# Varying a nanobody against a Hyphomicrobiales transcriptional regulator

A valine, flanked by a proline and a threonine, sits in a surface loop of a transcriptional regulator from Hyphomicrobiales. That loop and the neighboring helices and strands formed the target site for a 122-residue nanobody. Every structure and binding outcome here was computed, and none was measured.

Target sequence, possibly one domain of the protein: MDDELRDFLRHSLRSVWNIELLLLLSRHQGRAWTAGDLVRELRASDLVVSQGVEGLQQAGLIIAGTDGSYRYSPVTPDLDRLVQQLERVYRERPSTVTKALFSSPTDKLSTFADAFRLKKD

Starting nanobody: QVQLVESGGGSVQPGESLRLSCQASGRIISKFSMAWYRQAPGKQRELVARILTDGKINYGDSAWGRFTISRDNTRNTVYLQMTSLNVEDTAVYYCNGFKFSSRGSPSYYQYWGRGTQVTVSS

Predicted structure:
Amino acid sequence: MDDELRDFLRHSLRSVWNIELLLLLSRHQGRAWTAGDLVRELRASDLVVSQGVEGLQQAGLIIAGTDGSYRYSPVTPDLDRLVQQLERVYRERPSTVTKALFSSPTDKLSTFADAFRLKKD
Amino acid sequence: QVQLVESGGGSVQPGESLRLSCQASGRIISKFSMAWYRQAPGKQRELVARILTDGKINYGDSAWGRFTISRDNTRNTVYLQMTSLNVEDTAVYYCNGFKFSSRGSPSYYQYWGRGTQVTVSS
């Protein structure tokens, strides 16, 4: 996984639920989804979906329609390219993606913990 | 820092046309995806039109066929040409700029204007 995709995961997405929500919408471009549809399709809570669509809108990845539905609409070509890369990596190597999210805490704390414990495997 | 100032709003009758302008200051907008949003009382803010950095245009549901977004990078200005206006187009119209940098800190910047009122009434 290159550094650009890792930064995108850590700064713009930050959770597996946000990845799942984003990739559902990006695979069905042109389709608008209500919050209820998203809850059912992802088998997620109302709270997870409401927080997820808010976050994805702020990151410039989706938009709300006049009827309150949501659809994939990246605001820059770079965002669209990164989403397409993410779809491929997540499909082929999902643990690589989830590990990148889990290791995203402040680099100082991660670096300190690694230095203190010394890696054995 | 980017400051966005909308102009061109006002009161018009149904069927008339109006052109909104958004003047950017502080930074060159050619690196930004630029958009117009609107918000009517009691409703969510909605996308009207967006023009991406590569020139691709996205129109919101309410704007299709009636509104045209354009940008003039030499004047650092974005326009929204609105035609065939109706009462449902009454709203505050906001200019928006979005810049994404995957390596930036922060990775994205978003700027809003203060809005310009458009009122369509008979």

Residues are numbered sequentially along each chain, not by an antibody scheme. All mutations were in the binder. Each variant was built from, and compared with, the best design so far, called the template.

## 1. R50Y

The binder's R50, in CDR2, hydrogen-bonded to target S73 and packed against the loop valine, V75. When R50Y was applied, predicted binding went down sharply. No reliable binding pose emerged, and the template was kept. A rigid aromatic ring probably could not follow the path of arginine's long, flexible chain along the loop.

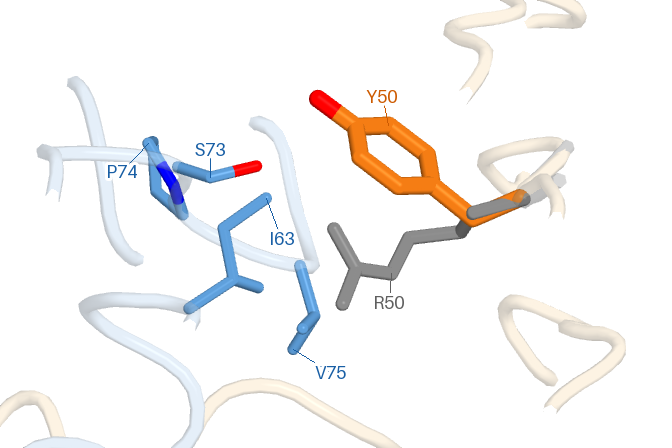
R50Y near target I63, S73, P74 and V75, with the old side chain in gray, the new one in orange and target residues in blue. Throughout, dashed lines are the polar contacts of just the one model drawn; only those that persist from model to model count as bonds in the text.

## 2. G104P

G104, in the binder's CDR3, only grazed target H11. The predicted effect of G104P was a large improvement, and this variant became the template. The proline itself just brushed target D7, but the binder's P106 now packed against target D7 and H11, while its F100 lost contact with target T76. Proline restricts the backbone, so it may have held CDR3 in a shape suited to that helix.

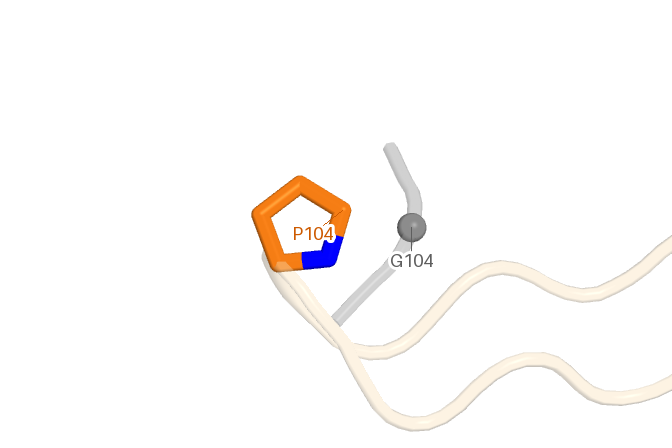
G104P, with no target residue close enough to be drawn.

## 3. F100M

The binder's F100, in CDR3, rested against target D78, L79 and L82. Given F100M, modelled binding dropped steeply, and the mutation was discarded. The complex could not be modelled with confidence. Methionine is also hydrophobic, which suggests that this leucine-lined patch needed the broad, flat shape of the ring as well.

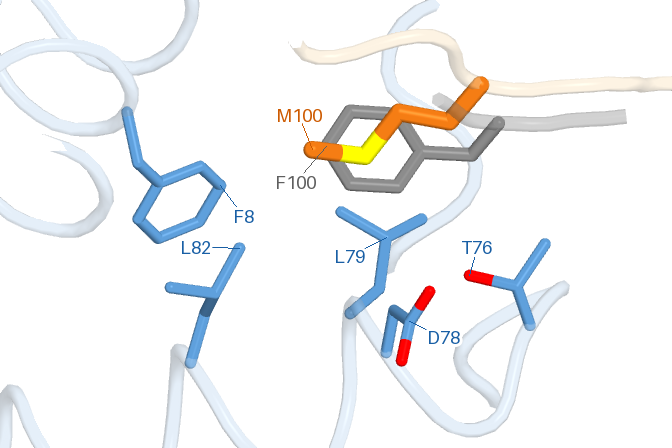
F100M among target F8, T76, D78, L79 and L82.

## 4. S33Q

S33, in the binder's CDR1, hydrogen-bonded to the backbone of target V75. The S33Q variant was predicted to engage the target far less strongly than the template did. It had no dependable pose and was set aside. Glutamine can form hydrogen bonds too, but was probably too long for a position so close to the target's main chain.

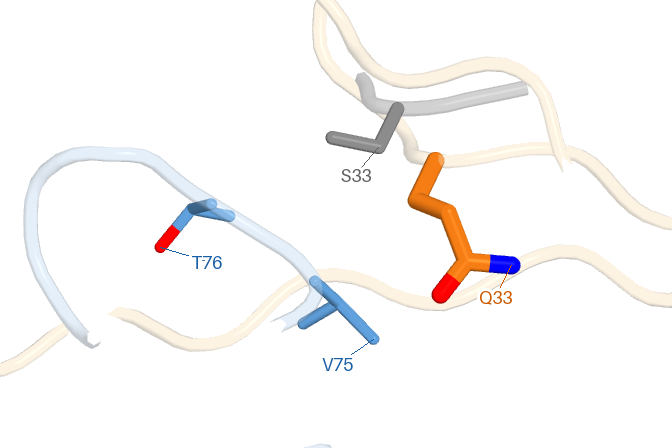
S33Q beside target V75 and T76.

## 5. L52Y+N58M+P104Y+P106N

In the binder's CDR2, L52 lay across target V75, T76 and P77, and N58 skimmed S73 and P74. In CDR3, P104 brushed target D7, and P106 packed against D7 and H11. With all four mutations applied, predicted binding fell a long way. No convincing pose remained, so the template stood. Losing two prolines may have loosened CDR3, and tyrosine may have crowded the target loop, but the individual effects could not be separated.

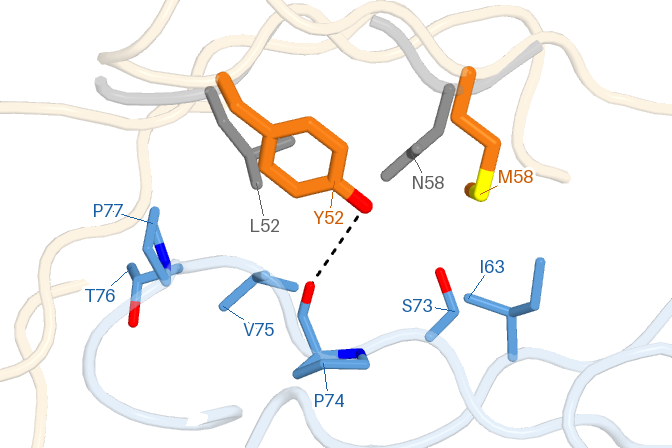
The L52Y+N58M portion of the variant, near target I63, S73, P74, V75, T76 and P77.

## 6. R50V

In this template, the binder's R50 packed against target V75. The computed effect of R50V was a large reduction in binding, with no trustworthy pose, and arginine stayed. Since both a small branched residue and a large aromatic one had fared badly, the position likely depended on arginine's combination of reach, flexibility and a polar tip.

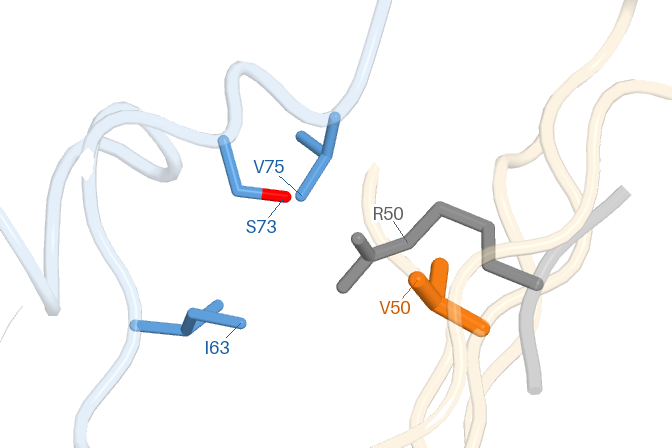
R50V near target I63, S73 and V75.

## 7. F100T+R103H+P106T+Y108T

All four positions lay in the binder's CDR3. F100 contacted target D78, L79 and L82, R103 leaned on E4, and P106 met D7 and H11. Y108 hydrogen-bonded to target S12 and packed against A59. Given these mutations, predicted binding dropped heavily, and none was retained. No clear pose was found. Replacing two aromatic rings with threonines plausibly removed much of the packing surface, although no single mutation could be blamed.

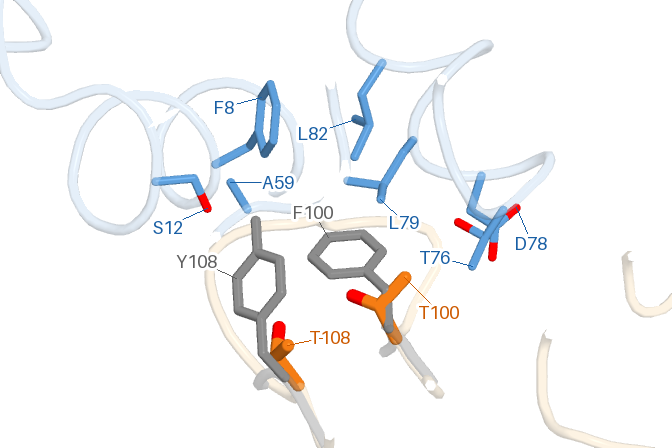
The F100T+Y108T portion of the variant, with target F8, S12, A59, T76, D78, L79 and L82.

## 8. D54Y

The binder's D54, in CDR2, sat against target P77. The D54Y variant was modelled as engaging the target much less strongly than the template, which was kept. Tyrosine still touched P77, but the binder's L52 lost target T76 and P77, and its framework residue D61 lost a salt bridge to target R71. Aromatic rings often stack well on proline, yet here the added bulk seems to have pushed other contacts apart.

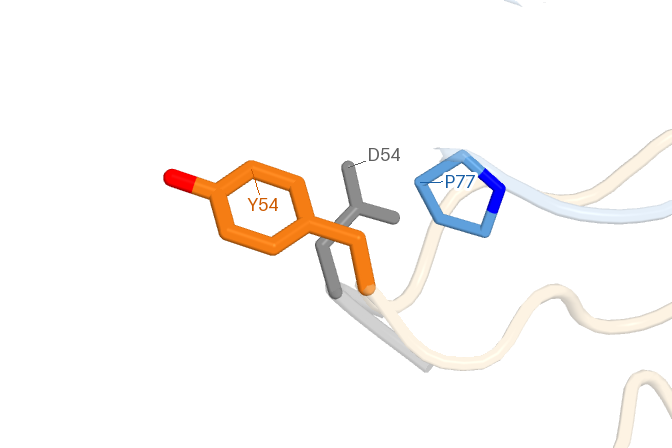
D54Y next to target P77.

## 9. S33E+F100M+P106L+Y108F

The binder's S33 bonded to the backbone of target V75, and F100 covered target D78, L79 and L82. P106 packed against target D7 and H11, while Y108 bonded to S12 and touched A59. When the four mutations were applied, computed binding went far down, no credible pose appeared, and the template was unchanged. F100M had been very damaging alone and could have accounted for this, so little was learned about the other three.

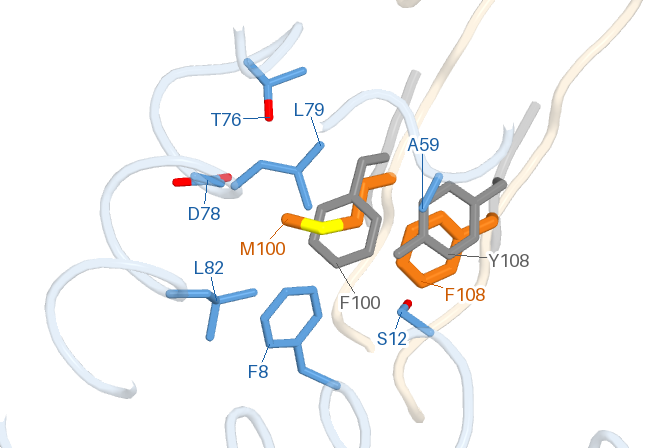
The F100M+Y108F portion of the variant, with target F8, S12, A59, T76, D78, L79 and L82.

## 10. Y59L

The binder's Y59, in CDR2, made only glancing contact with target R71. The predicted effect of Y59L was about neutral, and it was not carried forward. Leucine was just as marginal a contact for R71, though the binder's D61 gained a hydrogen bond to target T66. This side chain apparently contributed little to the interface.

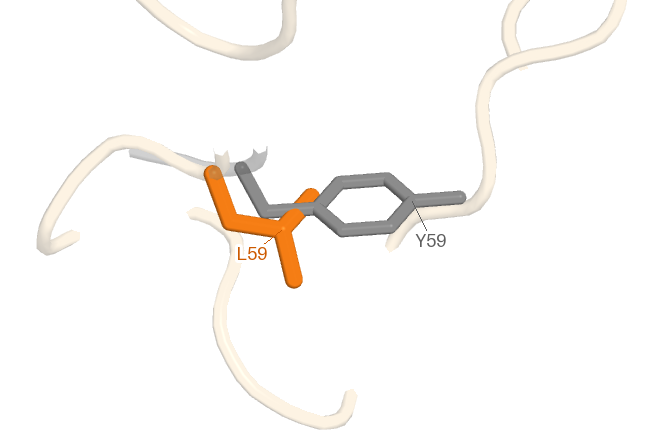
Y59L, with no target residue near enough to appear.

## 11. S33A

The hydrogen bond from the binder's S33 to the backbone of target V75 was still in place. Given S33A, modelled binding dropped, and serine was retained. Alanine packed against V75 but had no hydroxyl to make the bond. The binder's L52 also lost target T76, and its F100 lost D78. Being small was apparently not enough here, and the hydroxyl probably helped to seat the binder.

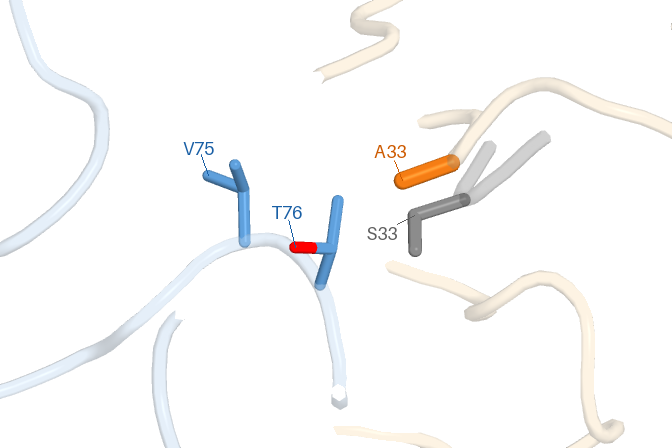
S33A beside target V75 and T76.

## 12. Y108W

The binder's Y108 hydrogen-bonded to target S12 and rested on A59. The Y108W variant was expected to engage the target about as strongly as the template, which stayed in place. Tryptophan packed against target H11, S12 and A59 and bonded to the backbone of A59, but the S12 hydrogen bond was gone. The gains and the loss may have cancelled.

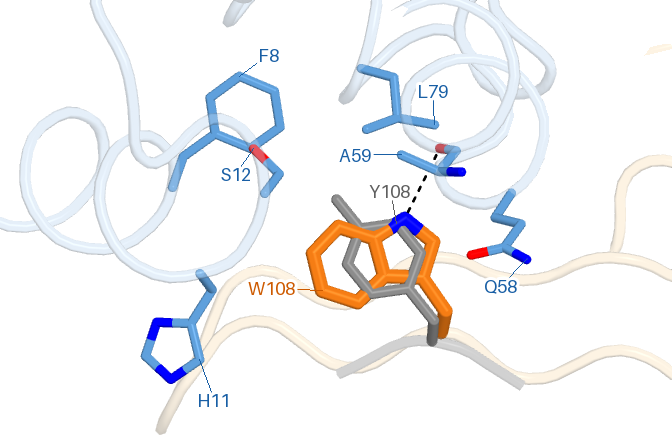
Y108W among target F8, H11, S12, Q58, A59 and L79.

## 13. S33T

The binder's S33 reached the backbone of target V75 through its hydroxyl. When S33T was applied, predicted binding went up, giving a new template. Threonine kept that hydrogen bond and also packed against V75, and the binder's R50 gained a bond to the backbone of target S73. Threonine seems to have combined serine's hydroxyl with the nonpolar contact seen for alanine, while avoiding glutamine's length.

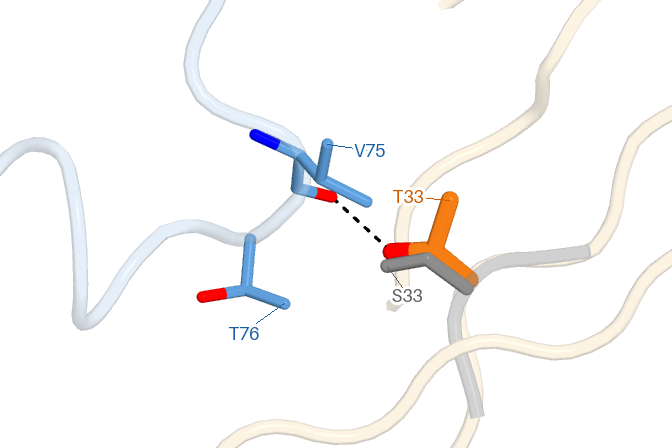
S33T beside target V75 and T76.

## 14. R103N

The binder's R103 packed against target E4 and formed a salt bridge with it. The computed effect of R103N was a reduction in binding, so arginine was kept. Asparagine made no persistent contact with the target. Shorter and uncharged, it presumably could neither reach the glutamate nor complement its charge.

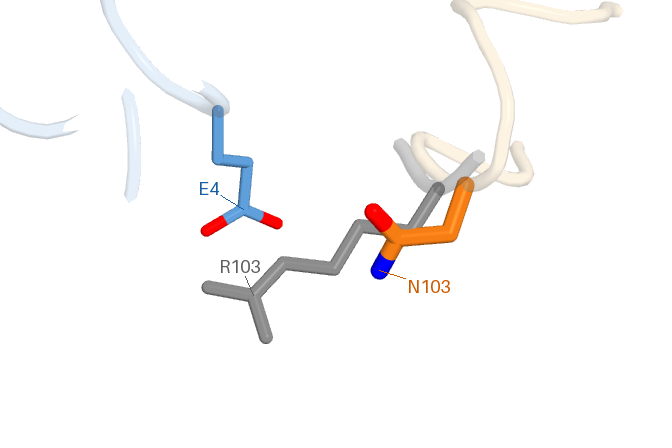
R103N near target E4.

## 15. N58H+K99L+S101L+Q110K

The binder's N58 lightly touched target S73 and P74, whereas K99, S101 and Q110, in CDR3, had no stable target contacts. Given the four mutations, predicted binding rose, and all passed into the template.

The binder's H58 hydrogen-bonded to target S73, and its K110 bonded to the backbone of target Q58. Neither leucine made a lasting contact. Elsewhere, the binder's F98 gained packing against target L79, while R50 lost its bond to the S73 backbone. The two new hydrogen bonds were a plausible source of the gain, but no mutation was tested alone.

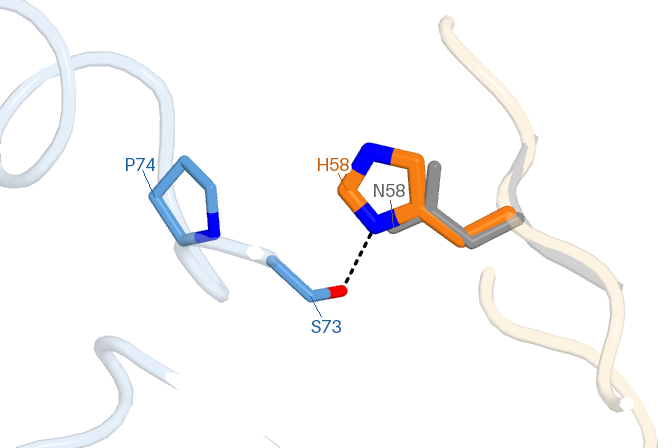
The N58H portion of the variant, beside target S73 and P74.

## 16. L52T

The binder's L52 spanned target V75, T76 and P77. The L52T variant was predicted to engage the target less strongly than the template and was dropped. Threonine only just reached V75. The binder's R50 regained its bond to the target S73 backbone and H58 picked up target I63, but Y108 lost a bond to the target A59 backbone. The shorter, more polar side chain likely left too much of the loop uncovered.

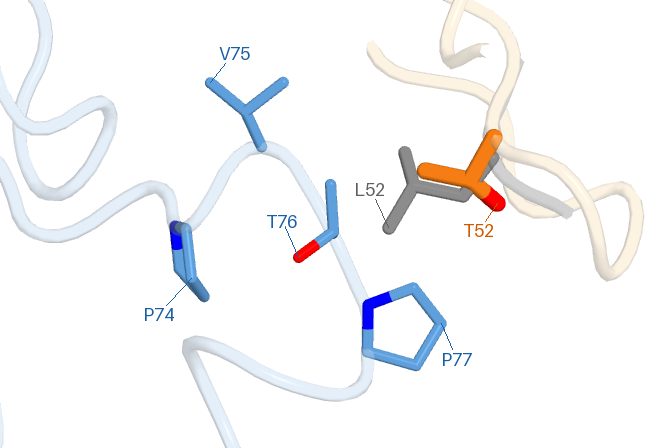
L52T near target P74, V75, T76 and P77.

## 17. S102T

The binder's S102, in CDR3, hydrogen-bonded to target E4 and packed against it. When S102T was applied, modelled binding went down, and the template was retained. Threonine preserved both contacts, but the binder's R103 lost its packing and salt bridge with E4, and Y108 lost its bond to the target A59 backbone. The extra methyl group may have shifted CDR3, so a swap that helped at position 33 was unfavorable here.

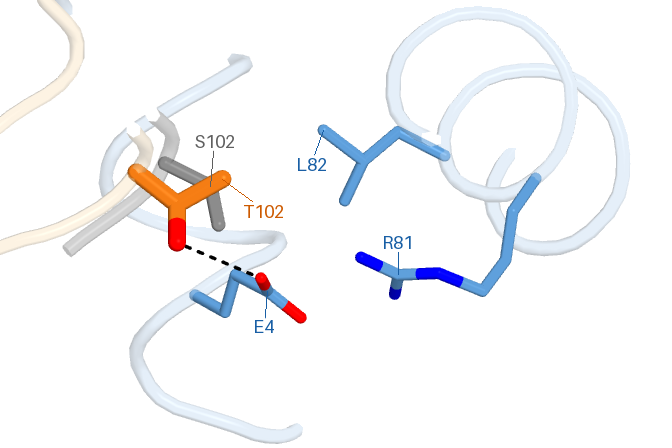
S102T with target E4, R81 and L82.

## The final design

The best design was variant 15, carrying S33T+N58H+K99L+S101L+G104P+Q110K. It was predicted to bind far better than the starting nanobody, and its interface was modelled with confidence.

Final nanobody: QVQLVESGGGSVQPGESLRLSCQASGRIISKFTMAWYRQAPGKQRELVARILTDGKIHYGDSAWGRFTISRDNTRNTVYLQMTSLNVEDTAVYYCNGFLFLSRPSPSYYKYWGRGTQVTVSS

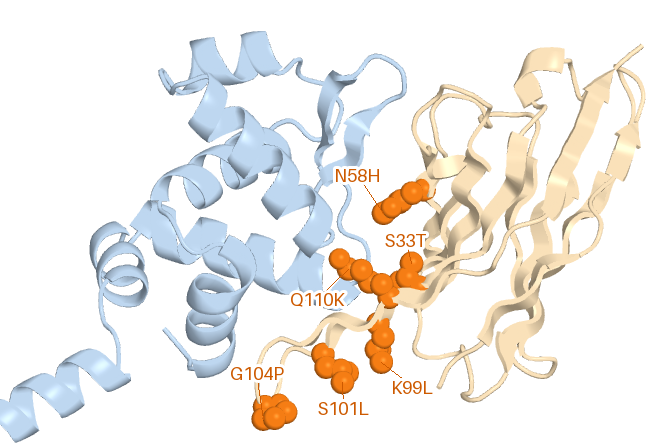
The whole final complex, with the target in pale blue, the binder in pale orange and side chains that differ from the start as orange spheres.

## What the predictions favor

At the target loop from S73 to P77, the predictions favor a close fit around V75. That means a short hydroxyl-bearing residue at binder position 33, preferably threonine, with arginine at 50, leucine at 52 and the compact aspartate at 54. Histidine at 58 and lysine at 110 add hydrogen bonds, though they were favored only as part of a group.

On the helices, the models favor phenylalanine at binder position 100 against target F8, L79 and L82, with F98 packing nearby. Target E4 is best met by serine at 102 and a positive charge at 103. Proline at 104 appears to help P106 settle against target D7 and H11, and position 108 accepts either tyrosine or tryptophan.

The predictions argue against a long side chain at binder position 33, a bulky ring at 50 or 54, and branching at 102. They also disfavor giving up the hydroxyl at 33, the ring at 100, or side-chain reach at 50, 52 and 103. Even a mutation that keeps its own contacts can cost its neighbors theirs.